Target, 4-carboxymuconolactone decarboxylase from Streptomycetaceae (possibly a single domain of it): MHTFGDSWTRTALSTHDRSLVSVAIAATLGAFEPLRGQLRIALNNGVTRDEIVDLFIHLAAYAGAARAFETYQVALSVFAENTSSNPVESA

Starting binder, a nanobody of 119 residues: QVQLVESGGGLVQAGGSLRLSCAASGSISIYDAMGWYRQAPGKQRELVATILGEDNTYYADSVKGRFTISRDNAKNTVYLQMNSLKPEDTAVYYCRHQGYYSSRVFDYWGQGTQVTVSS

Folding the sequences together gives this model.
Amino acid sequence: MHTFGDSWTRTALSTHDRSLVSVAIAATLGAFEPLRGQLRIALNNGVTRDEIVDLFIHLAAYAGAARAFETYQVALSVFAENTSSNPVESA
Amino acid sequence: QVQLVESGGGLVQAGGSLRLSCAASGSISIYDAMGWYRQAPGKQRELVATILGEDNTYYADSVKGRFTISRDNAKNTVYLQMNSLKPEDTAVYYCRHQGYYSSRVFDYWGQGTQVTVSS
Repeated sequence: MHTFGDSWTRTALSTHDRSLVSVAIAATLGAFEPLRGQLRIALNNGVTRDEIVDLFIHLAAYAGAARAFETYQVALSVFAENTSSNPVESA
Repeated sequence: QVQLVESGGGLVQAGGSLRLSCAASGSISIYDAMGWYRQAPGKQRELVATILGEDNTYYADSVKGRFTISRDNAKNTVYLQMNSLKPEDTAVYYCRHQGYYSSRVFDYWGQGTQVTVSS
């Protein structure tokens, strides 16, 4: 018999999935500085920028378009942080 | 580079209607945030309407019920239908197209179109 209760760590949510959930919570609450932190953690944990964009499209349908729009702009600003130049193109 | 060209502005009497168009030189998608902003003389540019995803729209309180944003991805065009226009809607209207694609963040503005509503 195995004694797995002494030193196990299990979760049904992967680190990737937890990161997506944390971003969604911060975005829905409108907590912009915590959201920036959660976005950086998510990217560091291997969540892709495409996945985060898709998250915000989903969020717009369920948490309201205004909040999703505001926080999507925060996400775009975080995506731009890891470049050595002006990565945003503007007309 | 994507260019945005607004059209459809002009002079209209109060109570009238105008339809603004914003034609993009590149593809638009449901993953992009598209919006209309306006700036009256001496005021800050303000959000008028946004569309994100297929049909998730948001409107400023001052235009809700009178303005409708929509898009036609096949034509790479975003529209703003403006009904029941009021003098306080007088402004330069700007289209904005922002998002993330192919490892790049982008944020494009059109050059603006004047809307003047006479009393």

The site is mostly helical. It runs from the target's charged R49, D50 and D54, past nonpolar V53, I57, A60, A65, A66 and A68, to F69, Y72, Q73, L76, F79 and A80, and continues into a loop spanning T83 to A91. At the start, the binder's CDR1 meets V53, I57, F69 and Y72, its CDR2 covers the stretch from I57 to Y72, and its CDR3 reaches from R49 to the loop.

Residues are numbered sequentially along each chain, without an antibody scheme. All structures and binding outcomes here are computed predictions, with no measured affinities behind them. Each candidate adds mutations to the binder and is compared with the best design so far.

## Candidate 1: positions 52 and 58

According to the structural model, L52I with Y58W leaves binding essentially unaffected. Both lie in CDR2. Isoleucine at 52 keeps the target's I57 and Y72 and trades A68 for A65, while tryptophan at 58 keeps A66 but loses A65. The larger ring apparently finds nothing extra to cover, and the starting design stays.

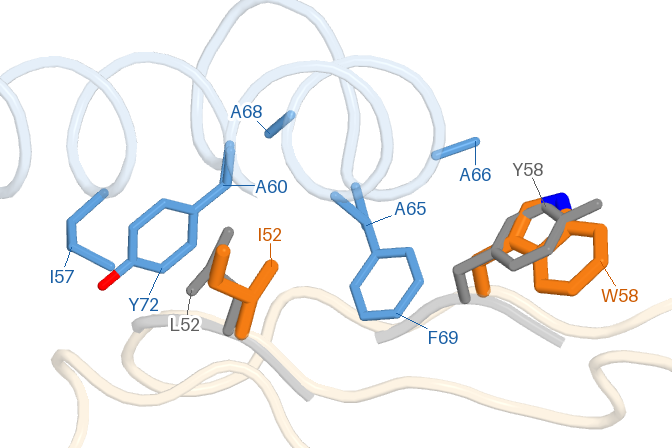
L52I and Y58W near the target's I57, A65, A66 and Y72, with old side chains in gray, new ones in orange and target residues in blue. The close-ups each come from a single predicted structure, whose polar contacts are dashed; the text counts only contacts that most of the models share.

## Candidate 2: positions 31 and 50

The predicted verdict on Y31R with T50I is greatly improved binding. In CDR1, tyrosine 31 lies against the target's V53 and I57. Arginine keeps V53 and a backbone hydrogen bond to Y72, and adds salt bridges to D50 and D54. Position 50, in CDR2, touches F69 either way. The binder shifts, and new hydrogen bonds join its Q98, Y100 and S102 to the target's Y72, D50 and R49, respectively.

A positive charge beside an acidic patch is the likeliest explanation, although neither mutation is tested alone. Both are carried forward.

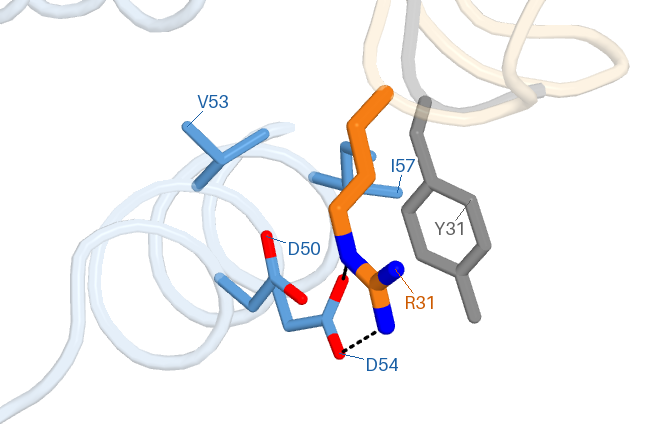
Y31R beside the target's D50, V53, D54 and I57.

## Candidate 3: positions 30 and 58

When it comes to I30V with Y58L, predicted binding stays about where it was. CDR1 residue 30 only grazes the target's I57 in either form. Leucine at 58 keeps A66 and reaches F69, while the binder's A33 loses F69. Position 58 seems not to need a ring, but the pair is not kept.

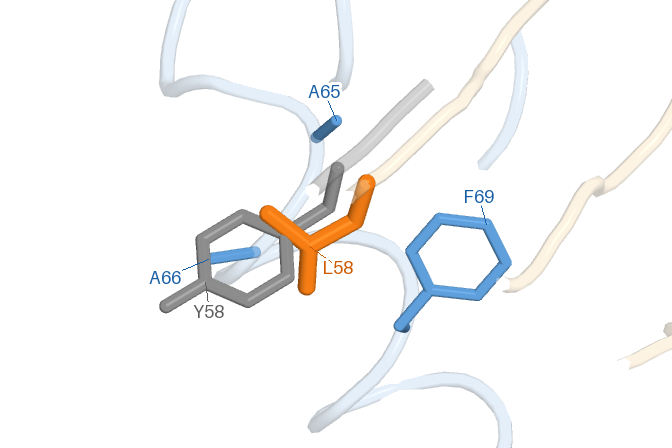
Y58L beside the target's A65, A66 and F69.

## Candidate 4: positions 30 and 103

Predicted affinity after I30M and S103G stands below that of the best design so far. Methionine 30 remains marginal to the interface. In CDR3, glycine 103 loses serine's backbone hydrogen bond to the target's T83, and the hydrogen bonds recently gained by the binder's Q98, Y100 and S102 disappear. Glycine may loosen the loop, though methionine could also contribute. Both are dropped.

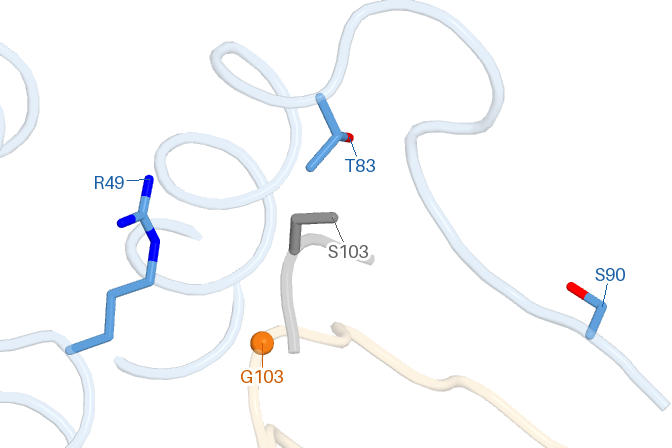
S103G with the target's R49, T83 and S90.

## Candidate 5: positions 32 and 98

D32F with Q98F is computed to hurt binding severely. Beforehand, D32 in CDR1 only brushes the target's Y72, while Q98 in CDR3 hydrogen-bonds to Q73 and, through a backbone contact, to Y72. The mutant has no reliable placement, so its contacts cannot be read. Phenylalanine cannot replace glutamine's polar bonding, and the added rings may crowd the site. Neither is kept.

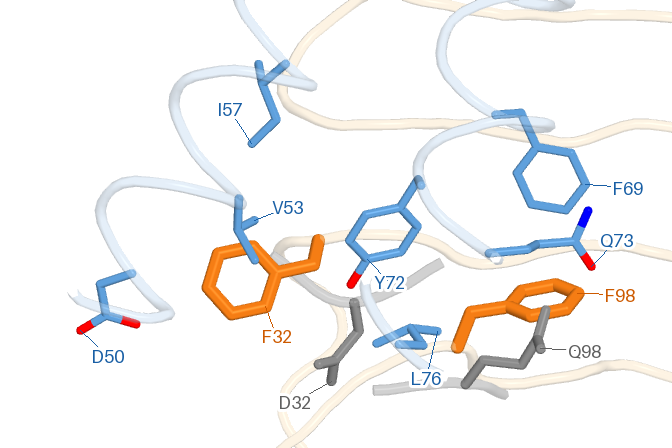
Q98F and D32F with the target's F69, Y72, Q73 and L76.

## Candidate 6: positions 57 and 58

Modelling T57A with Y58K suggests poorer binding. In CDR2, residue 57 stays at the fringe of the target's A65, and lysine 58 contacts A65 as well as tyrosine's partner, A66. Farther away, the binder's Q98 and Y100 lose their hydrogen bonds to Y72 and D50. Alanines offer a charge no partner, which may explain why this discarded pair fares badly.

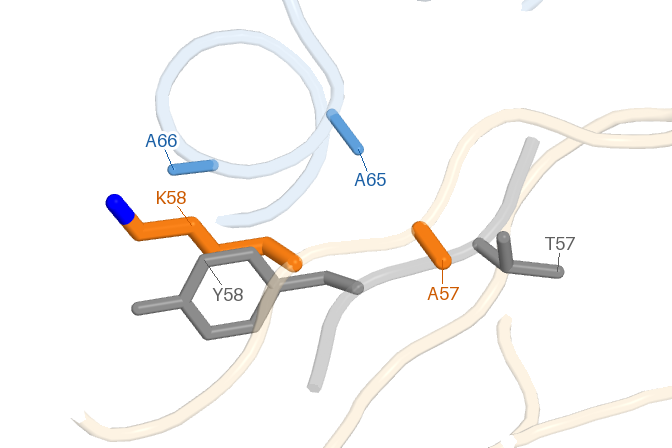
Y58K and T57A beside the target's A65 and A66.

## Candidate 7: positions 58 and 103

In the model, Y58F with S103T leaves binding about the same. Phenylalanine 58 rests on the target's A66 as tyrosine does, so the hydroxyl looks dispensable. Threonine 103 makes a backbone hydrogen bond to R49 in place of serine's to T83. These conservative mutations are not adopted.

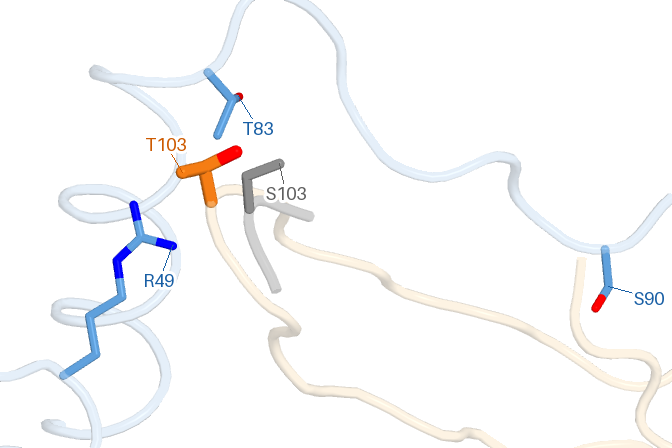
S103T with the target's R49, T83 and S90.

## Candidate 8: positions 103 and 104

The computed verdict on S103N with R104P is reduced binding. Asparagine 103 leans on the target's T83 but lacks serine's backbone hydrogen bond. Arginine 104 skims R49 and T83, whereas proline makes no lasting contact, and the binder's neighboring V105 loses A80. Proline restricts the backbone and may bend CDR3 unfavorably, though asparagine could share the blame. The pair is set aside.

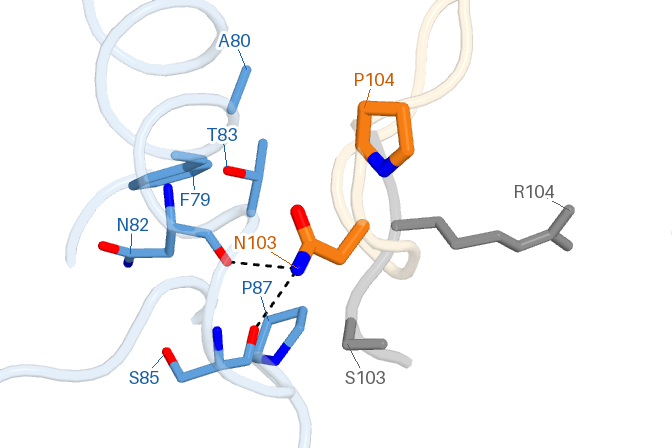
S103N and R104P near the target's F79, A80 and T83, with the old binder laid onto the new pose.

## Candidate 9: positions 32 and 53

With D32L and G53E, predicted binding gets much worse. The original D32 and G53, the latter in CDR2, make only glancing contact with the target's Y72 and I57, respectively, and the mutant cannot be placed with confidence. Those contacts explain little. The aspartate or glycine may support loop shape, or glutamate may be unwelcome near the target's D54. Both mutations are rejected.

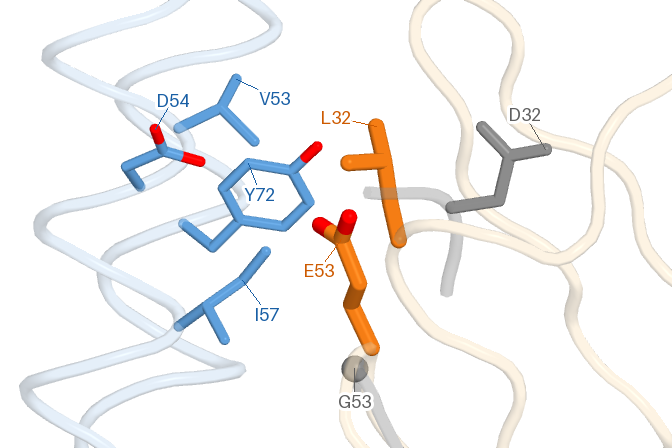
D32L and G53E with the target's V53, D54, I57 and Y72.

## Candidate 10: positions 102 and 104

After S102N and R104I, modelled affinity is roughly level with the best design so far. Residue 102 keeps its backbone hydrogen bond to the target's R49, and isoleucine 104, like arginine, only skims T83. These CDR3 side chains seem to contribute little directly in this pose. The design stays unchanged.

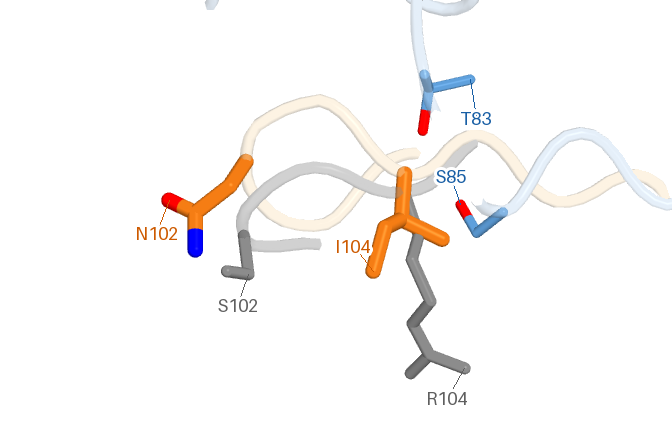
R104I and S102N near the target's T83 and S85.

## Candidate 11: positions 100 and 103

Y100A with S103T is predicted to hurt binding badly. Tyrosine 100, in CDR3, lies against the target's R49, V53 and F79 and hydrogen-bonds to D50. Alanine retains only F79. Threonine 103 again switches from T83 to R49, as it did without apparent cost in candidate 7, so the missing tyrosine is the probable cause. Neither mutation is retained.

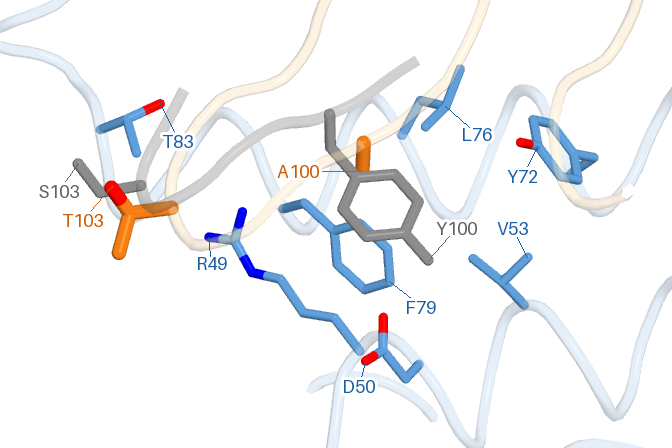
Y100A and S103T with the target's R49, D50, V53, F79 and T83.

## Candidate 12: positions 31 and 33

Modelling R31W with A33P suggests far poorer binding, and yields no trustworthy pose. Tryptophan cannot reproduce arginine's salt bridges to the target's D50 and D54. Proline replaces an alanine seated against F69 and Y72, and may distort CDR1. Either could account for the loss, and both are dropped.

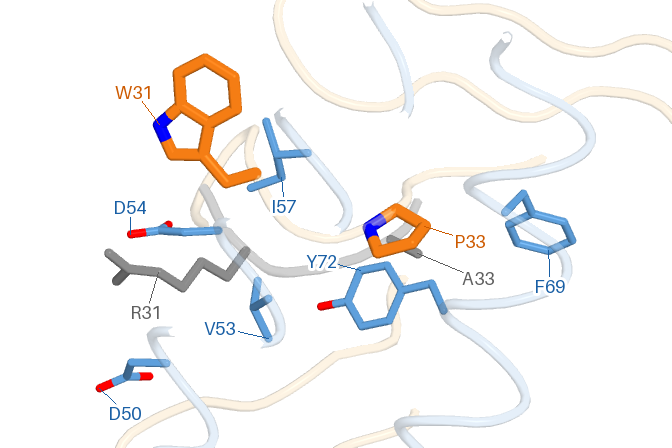
R31W and A33P with the target's D50, D54, F69 and Y72.

## Candidate 13: positions 56 and 58

According to the structural model, N56V with Y58L increases binding. In CDR2, asparagine 56 touches only the target's A60, whereas valine also reaches I57 and A65. Leucine 58 keeps A66. Elsewhere, the binder's A33 loses F69 but gains a backbone hydrogen bond to Y72, and its L52 loses A68.

Y58L was part of a neutral pair in candidate 3, so the gain probably comes from placing nonpolar valine on a nonpolar surface. Both mutations join the best design so far.

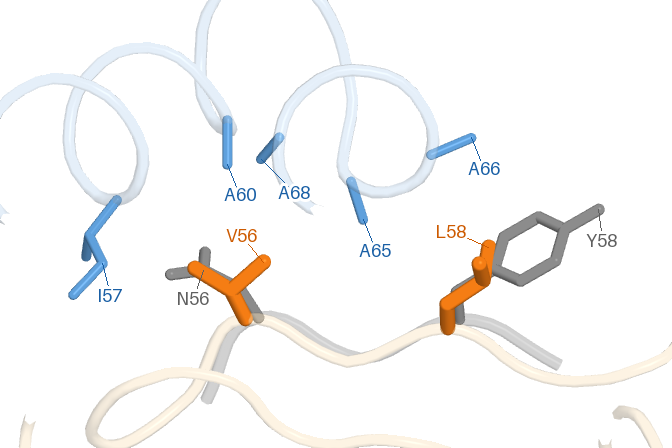
N56V and Y58L beside the target's I57, A60, A65 and A66.

## Candidate 14: positions 57 and 100

The predicted verdict on T57H with Y100G is sharply reduced binding, with no dependable pose. Threonine 57 is peripheral, near the target's A65, but tyrosine 100 now spans R49, V53, L76 and F79 while bonding to D50. Glycine has no side chain to fill that space, making it the stronger suspect. The pair is discarded.

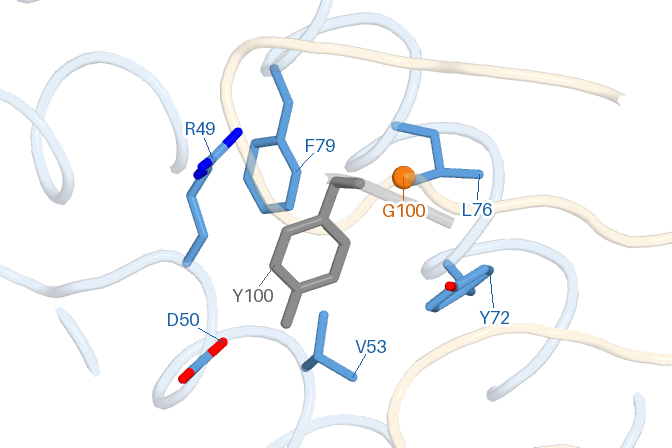
Y100G with the target's R49, D50, V53, L76 and F79, the variant laid onto the earlier design's pose.

## Candidate 15: positions 31 and 33

When it comes to R31S with A33Y, modelled binding gets far worse. Serine 31 makes no stable contact, so the salt bridges to the target's D50 and D54 are gone. Tyrosine 33 touches F69 but gives up alanine's contacts with Y72. The binder shifts, and its Y100 loses D50 and V53. Lost charge and added bulk plausibly both contribute, and neither mutation is kept.

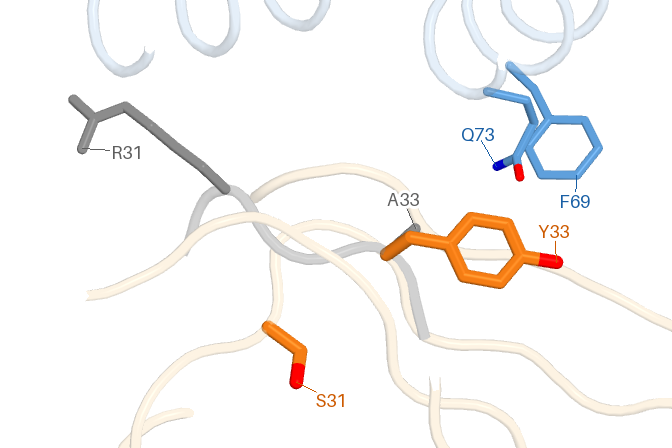
R31S and A33Y with the target's F69 and Q73, the old binder laid onto the new pose.

## Candidate 16: positions 31 and 103

Computed affinity after R31P and S103N falls below that of the best design so far. Proline 31 loses arginine's hold on the target's D50, V53, D54 and Y72. Residue 103 goes from grazing R49 and N82 to resting on T83. The binder's R104 and Y108 gain polar contacts with E89, which apparently cannot make up for the lost arginine. The design does not change.

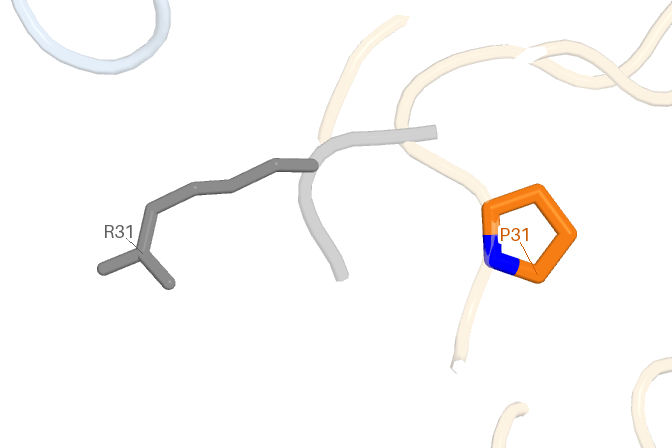
R31P, with the old binder laid onto the new pose and no target residue close enough to be drawn.

## Candidate 17: positions 33 and 50

A33V with I50T is predicted to help binding. Alanine 33 contacts the target's Y72. Valine lacks alanine's backbone hydrogen bond but lies against both Y72 and F69, suggesting that a modest increase in size suits these rings. Position 50 returns to its original threonine and still touches F69, so the earlier isoleucine looks unnecessary here. The mutations are not separated, and both are carried forward.

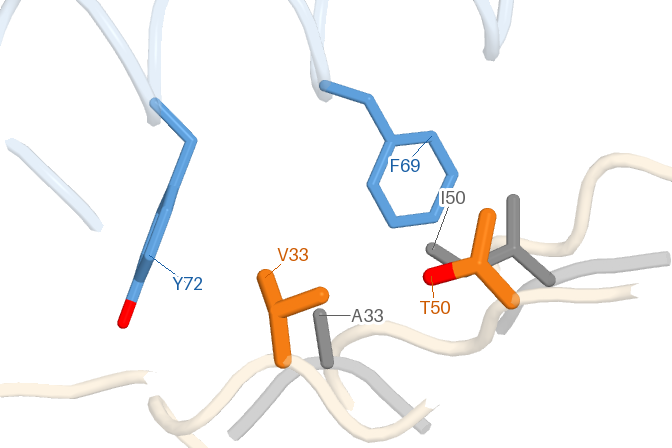
A33V and I50T beside the target's F69 and Y72.

## Candidate 18: positions 51 and 100

Modelling I51E with Y100E suggests much poorer binding. Glutamate 100 forms a salt bridge with the target's R49 and keeps F79, but loses V53, L76 and the hydrogen bond to D50. That salt bridge seems a poor exchange for tyrosine's broad contact. CDR2 residue 51 hardly meets F69 in either form, though a charge there might disturb the nanobody's fold. Both mutations are rejected.

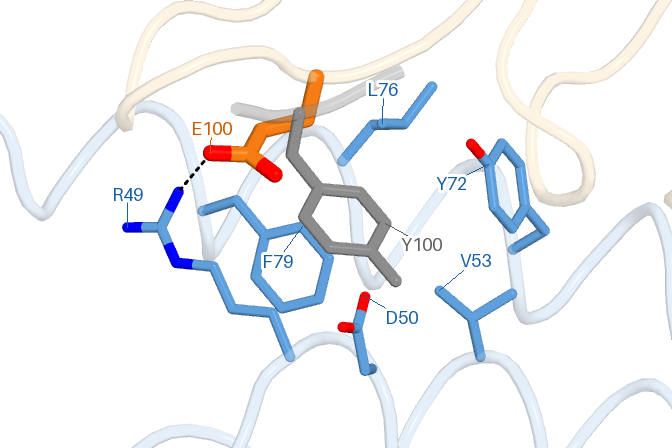
Y100E with the target's R49, D50, V53, L76 and F79.

## Candidate 19: positions 51 and 103

In the model, I51L with S103D leaves binding largely unaffected. Leucine 51 stays nonpolar and marginal to the target's F69. Serine 103 brushes T83 and N86, while aspartate brushes R49, T83 and S84 without forming a salt bridge. Neither mutation is adopted.

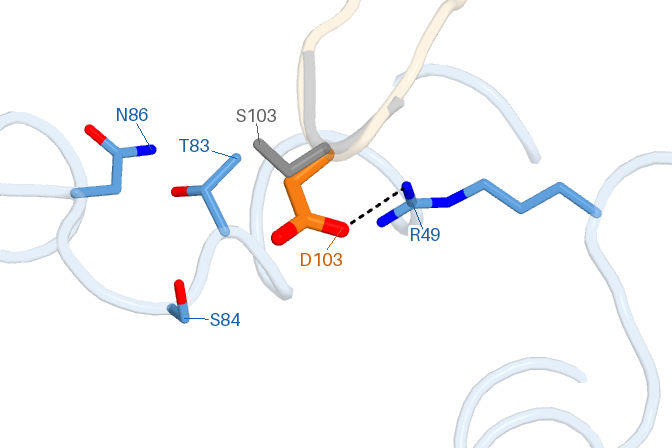
S103D near the target's R49, T83, S84 and N86.

## What the target wants

Candidate 17 is the best design overall. It carries Y31R, A33V, N56V and Y58L, has a confidently modelled interface, and is predicted to bind far better than the starting nanobody.

Final binder: QVQLVESGGGLVQAGGSLRLSCAASGSISIRDVMGWYRQAPGKQRELVATILGEDVTLYADSVKGRFTISRDNAKNTVYLQMNSLKPEDTAVYYCRHQGYYSSRVFDYWGQGTQVTVSS

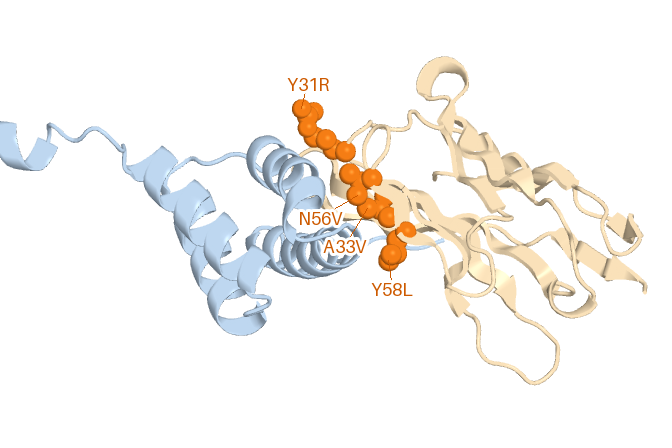
The whole final complex, with the target in pale blue, the binder in pale orange and side chains that differ from the start as orange spheres.

The predictions favor a long, positive side chain at binder position 31, facing the target's D50 and D54, and tyrosine at 100, covering R49, V53, L76 and F79 while bonding to D50. They favor compact nonpolar residues along the helical surface: valine at 33 against F69 and Y72, leucine at 52 against I57 and those same rings, and valine at 56 over I57, A60 and A65. Position 58 accepts leucine or an aromatic residue.

The binder's Q98 supplies a hydrogen bond to the target's Q73. Its V105 covers L76 to A80 and V88, and joins R104, D107 and Y108 in engaging E89, although 105, 107 and 108 are never varied.

Because mutations come in pairs, the cautions are inferences. The predictions disfavor replacing the binder's R31 or Y100, putting proline or tyrosine at 33, charging 51 or 58, and placing large nonpolar residues at 32. They also argue against glutamate at 53, phenylalanine at 98, glycine or asparagine at 103, and proline at 104.